User: The target is a Streptomyces integrase, and the binder is a nanobody, numbered sequentially along its chain.

Target: MRFHPFPDDLVTAQRSWTATYEELAHPHATSTTLLRRRLLRLSVQLHFHPYWAHPRPAAGRAELRQLVREQRASRGRTA

Starting nanobody: QVQLQESGGGLVQAGGSLRLSCAASGNTFSILGMGWYRQAPGKEREFVAGIIGSATLYADSVKGRFTISRDNAKNTVYLQMNSLKPEDTAVYYCAAATITSPYNYWGQGTQVTVSS

The two are predicted to dock like this:
Amino acid sequence: MRFHPFPDDLVTAQRSWTATYEELAHPHATSTTLLRRRLLRLSVQLHFHPYWAHPRPAAGRAELRQLVREQRASRGRTA
Amino acid sequence: QVQLQESGGGLVQAGGSLRLSCAASGNTFSILGMGWYRQAPGKEREFVAGIIGSATLYADSVKGRFTISRDNAKNTVYLQMNSLKPEDTAVYYCAAATITSPYNYWGQGTQVTVSS
């Protein structure tokens, strides 16, 4: 599962989206209007990336989300 | 399942305008966003414009000339195309991104031909 068909800029967009989402959920979040606007802007960039122009891409949106989750989990692991 | 139906294509002179429509039906509450792609003969399908909620994104080649909009009550998106150029000639496809599918749902396409 380490290798994937997604372009680097698409993975980066998904990572940025996930980080923004988590920042918005943080108990001490400030500027929540700006964060929500950024999240929406990232959503259009993420979902209308050129990768999705192909009718049958090698991997889909759920796999992209899972890849980024796994990357974040492995970086945050202490055990 | 989501079905998409485009309309509004046709022949227009350079500098002219057209408005494309795409109506969605079926499981429309699963739609995250809708957009437009185009494919000219011998070329890959390329992104034109997309909308999720109030946020929009445009390809650089159409910024300032094309406007995407959405009527949520009708589950319909529109593409207003102004200042058309011969290089805008293509089949225009409506696409829907959904939570439930790994890839876009696509319409049949509508031909836009811009003559010089």

Advisor: All structures and binding changes discussed here are computed predictions, and none is confirmed by measurement.

User: What does P102Y in the nanobody's CDR3 do?

Advisor: Computed binding stays about level, so the starting design remains the baseline. Proline only grazes target W52, G60 and R61, whereas tyrosine rests against target G60 and E63 and hydrogen-bonds to the latter. That gain may be offset by losing proline's rigidity.

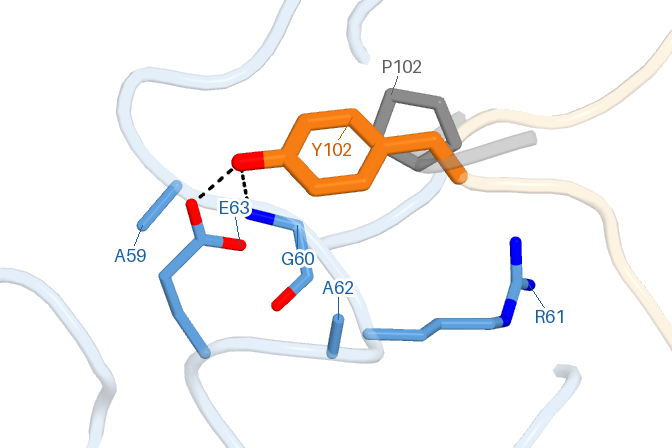
P102Y is shown with the old side chain in gray, the new one in orange, and target residues A59 to E63 in blue. Each close-up shows one of several predicted models, with close polar atoms joined by dashes; the discussion ignores those that don't recur across predictions.

User: And I52F, in CDR2?

Advisor: This variant ranks lower and is dropped. Isoleucine lies across L40, S43, V44, H47 and F48 on a target helix. Phenylalanine keeps the middle of that patch but loses L40 and F48, suggesting that in this background a flat ring fits less well than a branched chain.

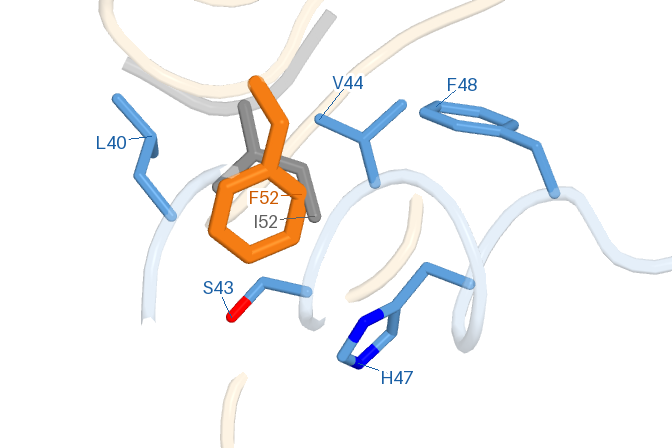
I52F is shown against target L40, S43, V44, H47 and F48.

User: What about G53R in CDR2 with Y103F in CDR3?

Advisor: The pair is predicted to bind more tightly and becomes the baseline. Binder G53 has no stable target contact, and arginine only brushes target L40. At binder 103, tyrosine meets target P57, while phenylalanine also reaches A59 and G60. Removing the hydroxyl may let the ring settle against this nonpolar stretch of loop, though neither mutation is tested alone.

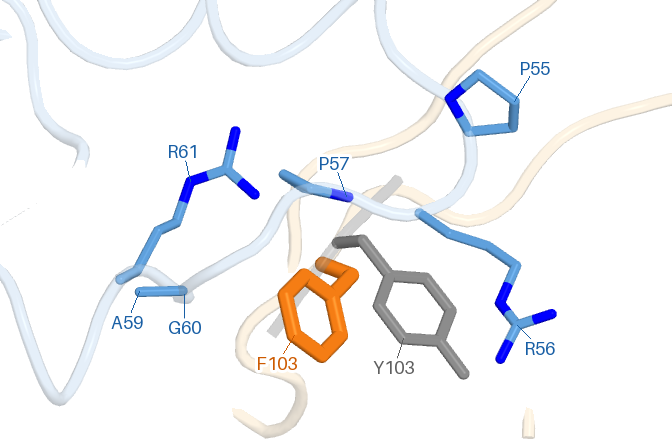
Y103F is shown beside target P57, A59, G60 and their neighbors.

User: How do I52V and F103I fare together?

Advisor: Computed binding goes down sharply, and neither is kept. The variant has no reliable modelled placement, so its contacts are unknown. In the baseline, binder I52 covers the target helix and F103 covers the target loop, so shrinking both plausibly removes too much hydrophobic surface.

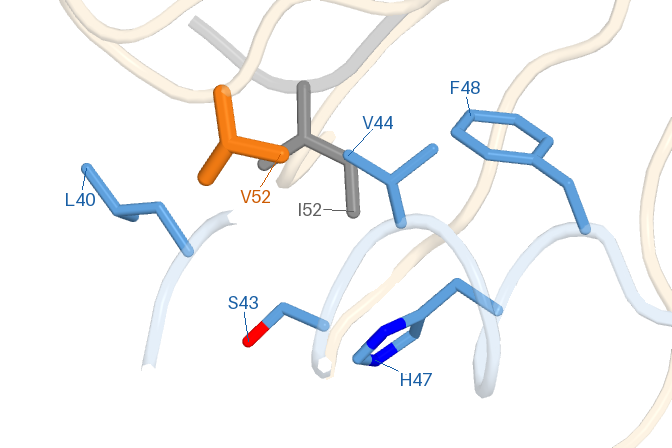
I52V is shown with target L40, S43, V44, H47 and F48.

User: What happens with M34F in CDR1 and N104R in CDR3?

Advisor: The predicted effect is strongly negative, so the baseline stands. Either residue at binder 34 only skims target F48. Binder N104 hydrogen-bonds to target R61 and the backbone of target W52. Arginine trades those bonds for one to the target H47 backbone, while leaning on H47 and W52. Nearby, binder P102 loses target G60 and its backbone bond to R61, and binder F103 loses target P57. The longer side chain may be displacing CDR3, although M34F could contribute.

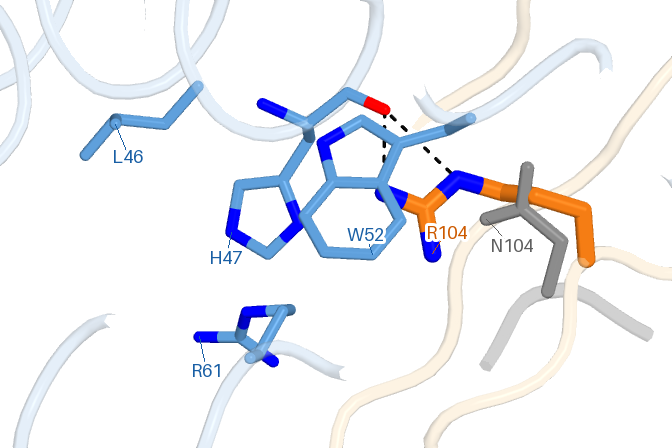
N104R is shown among target L46, H47, W52 and R61.

User: And S54I in CDR2 with F103M?

Advisor: This variant is predicted to bind more weakly and is set aside. Binder 54 stays at the fringe of target L40. Methionine at binder 103 keeps target P57 but gives up A59 and G60, perhaps because a flexible chain covers the loop less well than a ring. Closer contact between binder L32 and target H47 does not make up the difference.

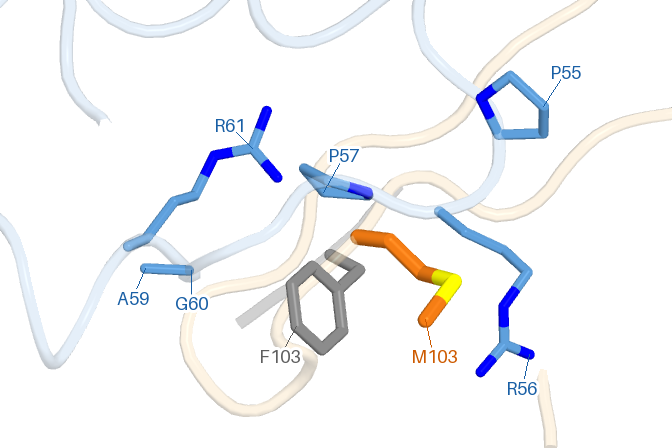
F103M is shown near target P57, A59 and G60.

User: What do L32I and M34Y, both in CDR1, do?

Advisor: They rank lower, leaving the baseline unchanged. Binder I32 sits more firmly on target H47 than leucine does, while Y34 still hardly reaches target F48. Elsewhere, binder Y37 leaves target A53 to contact F48 and bond to its backbone, and binder L57 gains target Q45. Binder I52 and P102 lose target L40 and G60, respectively. The interface seems to shift, with the losses outweighing the gains.

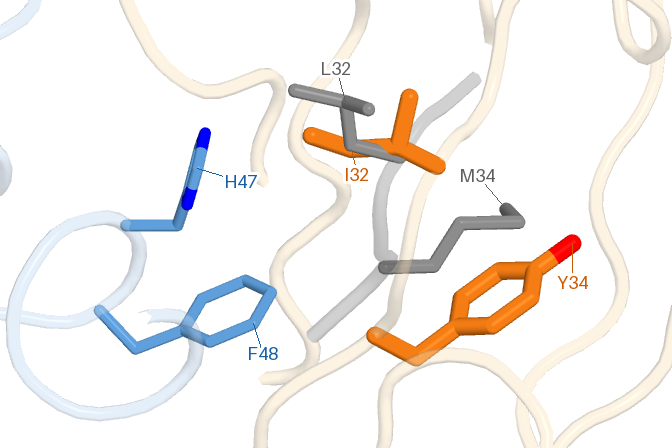
L32I and M34Y are shown with target H47 and F48.

User: How about L57Y alone, in CDR2?

Advisor: Computed binding goes far down, so leucine stays. Tyrosine retains leucine's contact with target V44 and adds Q45, but binder framework residue W106 loses target P55. A bulky ring may tilt the nanobody, though these contacts do not fully explain so large a drop.

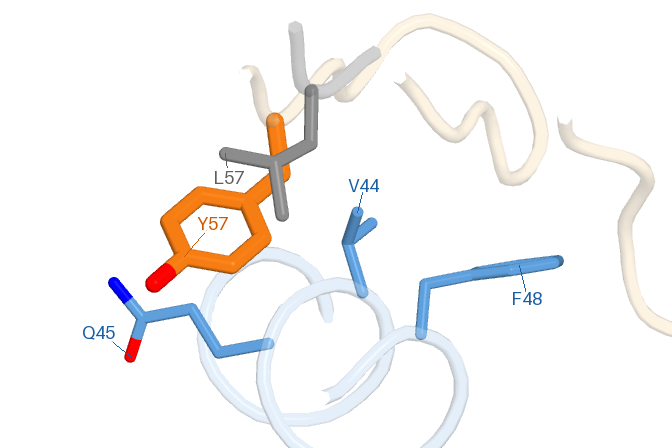
L57Y is shown beside target V44, Q45 and F48.

User: And G50S with L57S, both in CDR2?

Advisor: The variant ranks much lower and is discarded. Its position on the target is too uncertain to assign contacts. Baseline G50 lies just within reach of target F48, and L57 rests on target V44. Serine might crowd the first site or remove hydrophobic cover at the second.

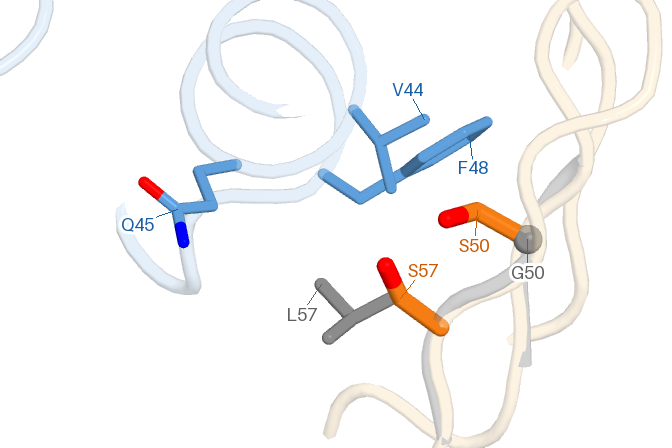
L57S and G50S are overlaid on the earlier design's pose, with target V44, Q45 and F48.

User: What comes of L32T with M34V?

Advisor: The predicted effect is negative, and neither carries forward. Threonine turns a glancing contact with target H47 into a hydrogen bond, and valine, like methionine, scarcely meets target F48. Binder P102 again loses target G60. An added hydrogen bond need not help, since its partners must give up bonds to water.

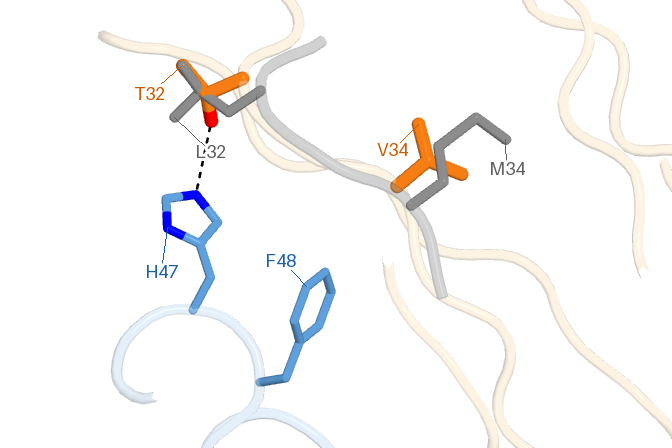
L32T and M34V are shown near target H47 and F48.

User: What about I52F together with P102S?

Advisor: Computed binding goes up, making this the baseline. Binder F52 contacts target S43, H47 and F48, giving up L40 and V44, and binder L57 gains target F48. Serine keeps proline's contact with target G60 and its backbone-to-backbone bond with R61, and adds a hydrogen bond to the target A62 backbone. Since I52F alone ranks lower in the starting design, either serine supplies the gain or the ring fits better in this background.

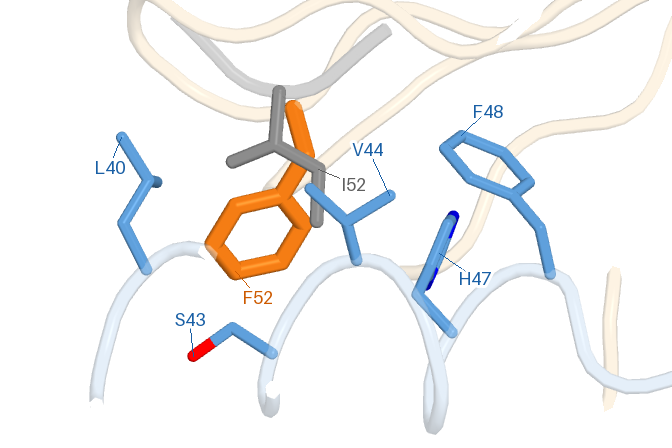
I52F is shown with target L40, S43, V44, H47 and F48.

User: How does F52I with S102D compare?

Advisor: It ranks about the same, so F52 and S102 stay. Isoleucine regains target L40 and V44, while binder L57 loses target F48. Aspartate preserves serine's contacts but puts a negative charge near target E63. Broader coverage of the helix and charge repulsion may cancel, or both may matter little.

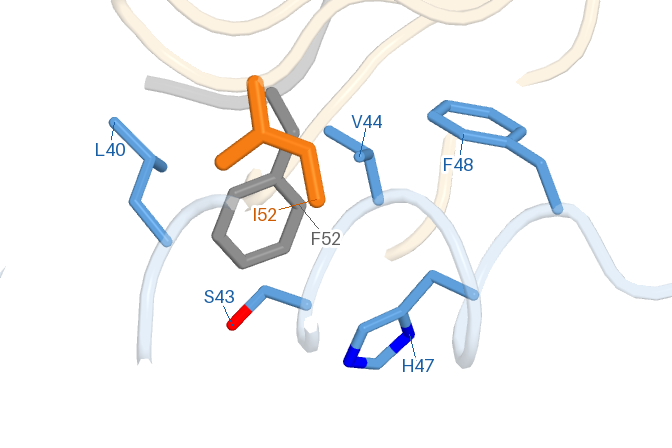
F52I is shown against target L40, S43, V44, H47 and F48.

User: And G50M with A97K in CDR3?

Advisor: This pair is predicted to bind far more weakly and is dropped. No dependable bound arrangement emerges. In the baseline, binder G50 is near target F48 and binder A97 touches target H47. Long side chains may not fit there, and burying lysine's charge would be costly, but the two effects cannot be separated.

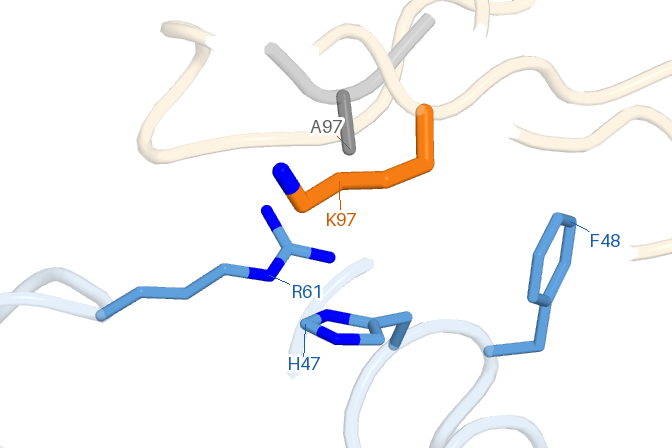
A97K is shown among target H47, F48 and R61.

User: What does A97I do by itself?

Advisor: It ranks higher and joins the baseline. Alanine reaches only target H47, while isoleucine also meets F48 and R61. This mutation is isolated, so it earns the credit. Its branched hydrocarbon probably fills a gap between the target's rings and the nonpolar stem of R61.

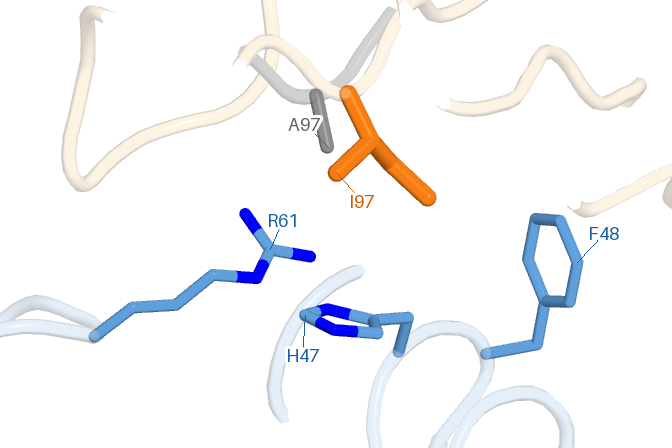
A97I is shown among target H47, F48 and R61.

User: How about F52I with L57E?

Advisor: Computed binding is essentially unchanged, and the baseline holds. Isoleucine again picks up target L40 and V44. Glutamate keeps target V44 but loses F48, while binder S102 gains hydrogen bonds to target E63 and the R61 backbone. These changes may balance, and they suggest that binder 57 need not always be hydrophobic.

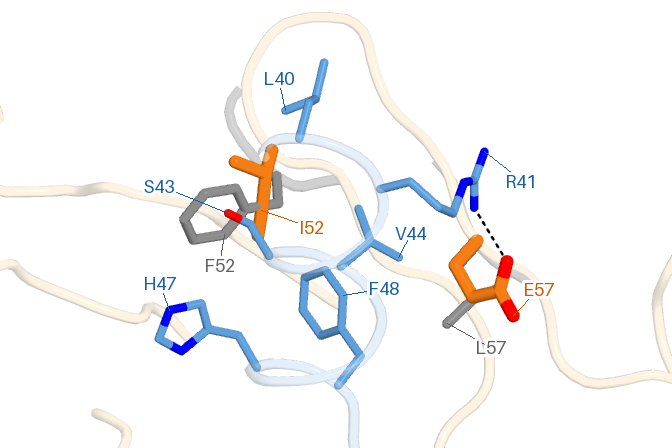
F52I and L57E are shown with target L40, R41, S43, V44, H47 and F48.

User: What about L57R with S102H?

Advisor: The variant is predicted to bind more weakly, so neither is adopted. Arginine holds target V44 but not F48. Histidine retains the backbone bond with target R61 and touches A62, but loses serine's close fit against G60 and R61 and its bond to the A62 backbone. Either loss could account for the decline.

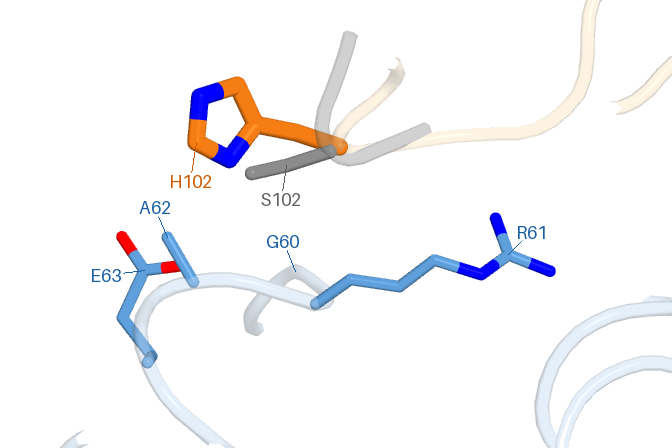
S102H is shown beside target G60, R61, A62 and E63.

User: And G35S in CDR1 with L57F?

Advisor: Computed binding goes down, and the baseline is retained. Serine at binder 35 presses on target F48, which glycine only grazes, but phenylalanine at binder 57 loses F48 and keeps just target V44. Together with L57Y, this suggests that rings suit position 57 poorly, although G35S may share the responsibility.

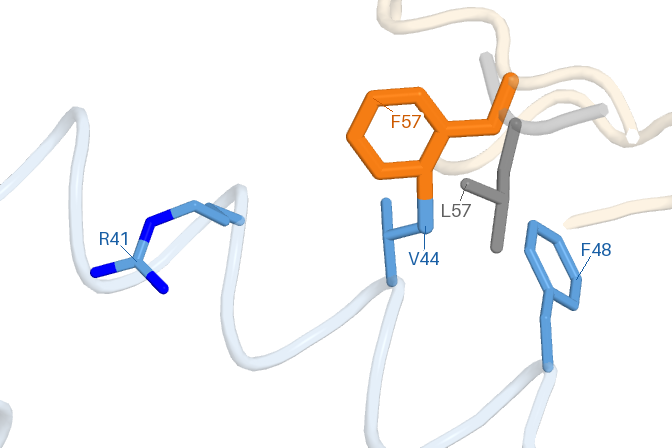
L57F is shown near target R41, V44 and F48.

User: Which design is best overall?

Advisor: The design carrying I52F, G53R, A97I, P102S and Y103F is best. It ranks far higher than the start, and its interface is predicted with confidence.

Final nanobody: QVQLQESGGGLVQAGGSLRLSCAASGNTFSILGMGWYRQAPGKEREFVAGIFRSATLYADSVKGRFTISRDNAKNTVYLQMNSLKPEDTAVYYCAAITITSSFNYWGQGTQVTVSS

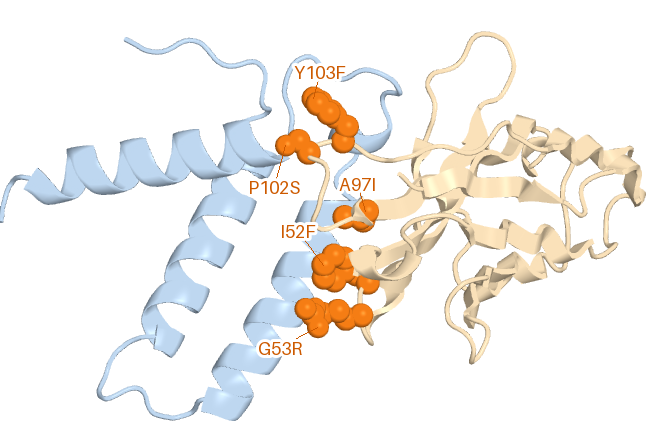
The final complex is shown with the target in pale blue, the binder in pale orange, and side chains that differ from the start as orange spheres.

User: What does this target want from a binder?

Advisor: The predictions favor largely hydrophobic cover over the target helix from L40 to F48. Binder 52 accepts phenylalanine or isoleucine, depending on the background. Leucine at binder 57 spans target V44 and F48, with glutamate tolerated alongside I52, and isoleucine at binder 97 bridges the helix and target R61. Binder A55 and F47 add contacts with target L40 and F48, respectively.

Along target P57 to A62, they favor phenylalanine at binder 103 and a small hydrogen-bonding residue such as serine at 102, with binder N104 retained to bond with target R61 and the W52 backbone. The framework also takes part, with binder Y37, R45 and W106 covering target A53 and P55.

The clearest thing they disfavor is tyrosine at binder 57. Paired mutations give less certain warnings against phenylalanine, arginine or serine there, and against enlarging binder G50, replacing M34, removing the ring at 103, or placing lysine at 97, histidine at 102 or arginine at 104. Overall, the predictions favor adding contacts while preserving the hold on both the target's helix and its loop.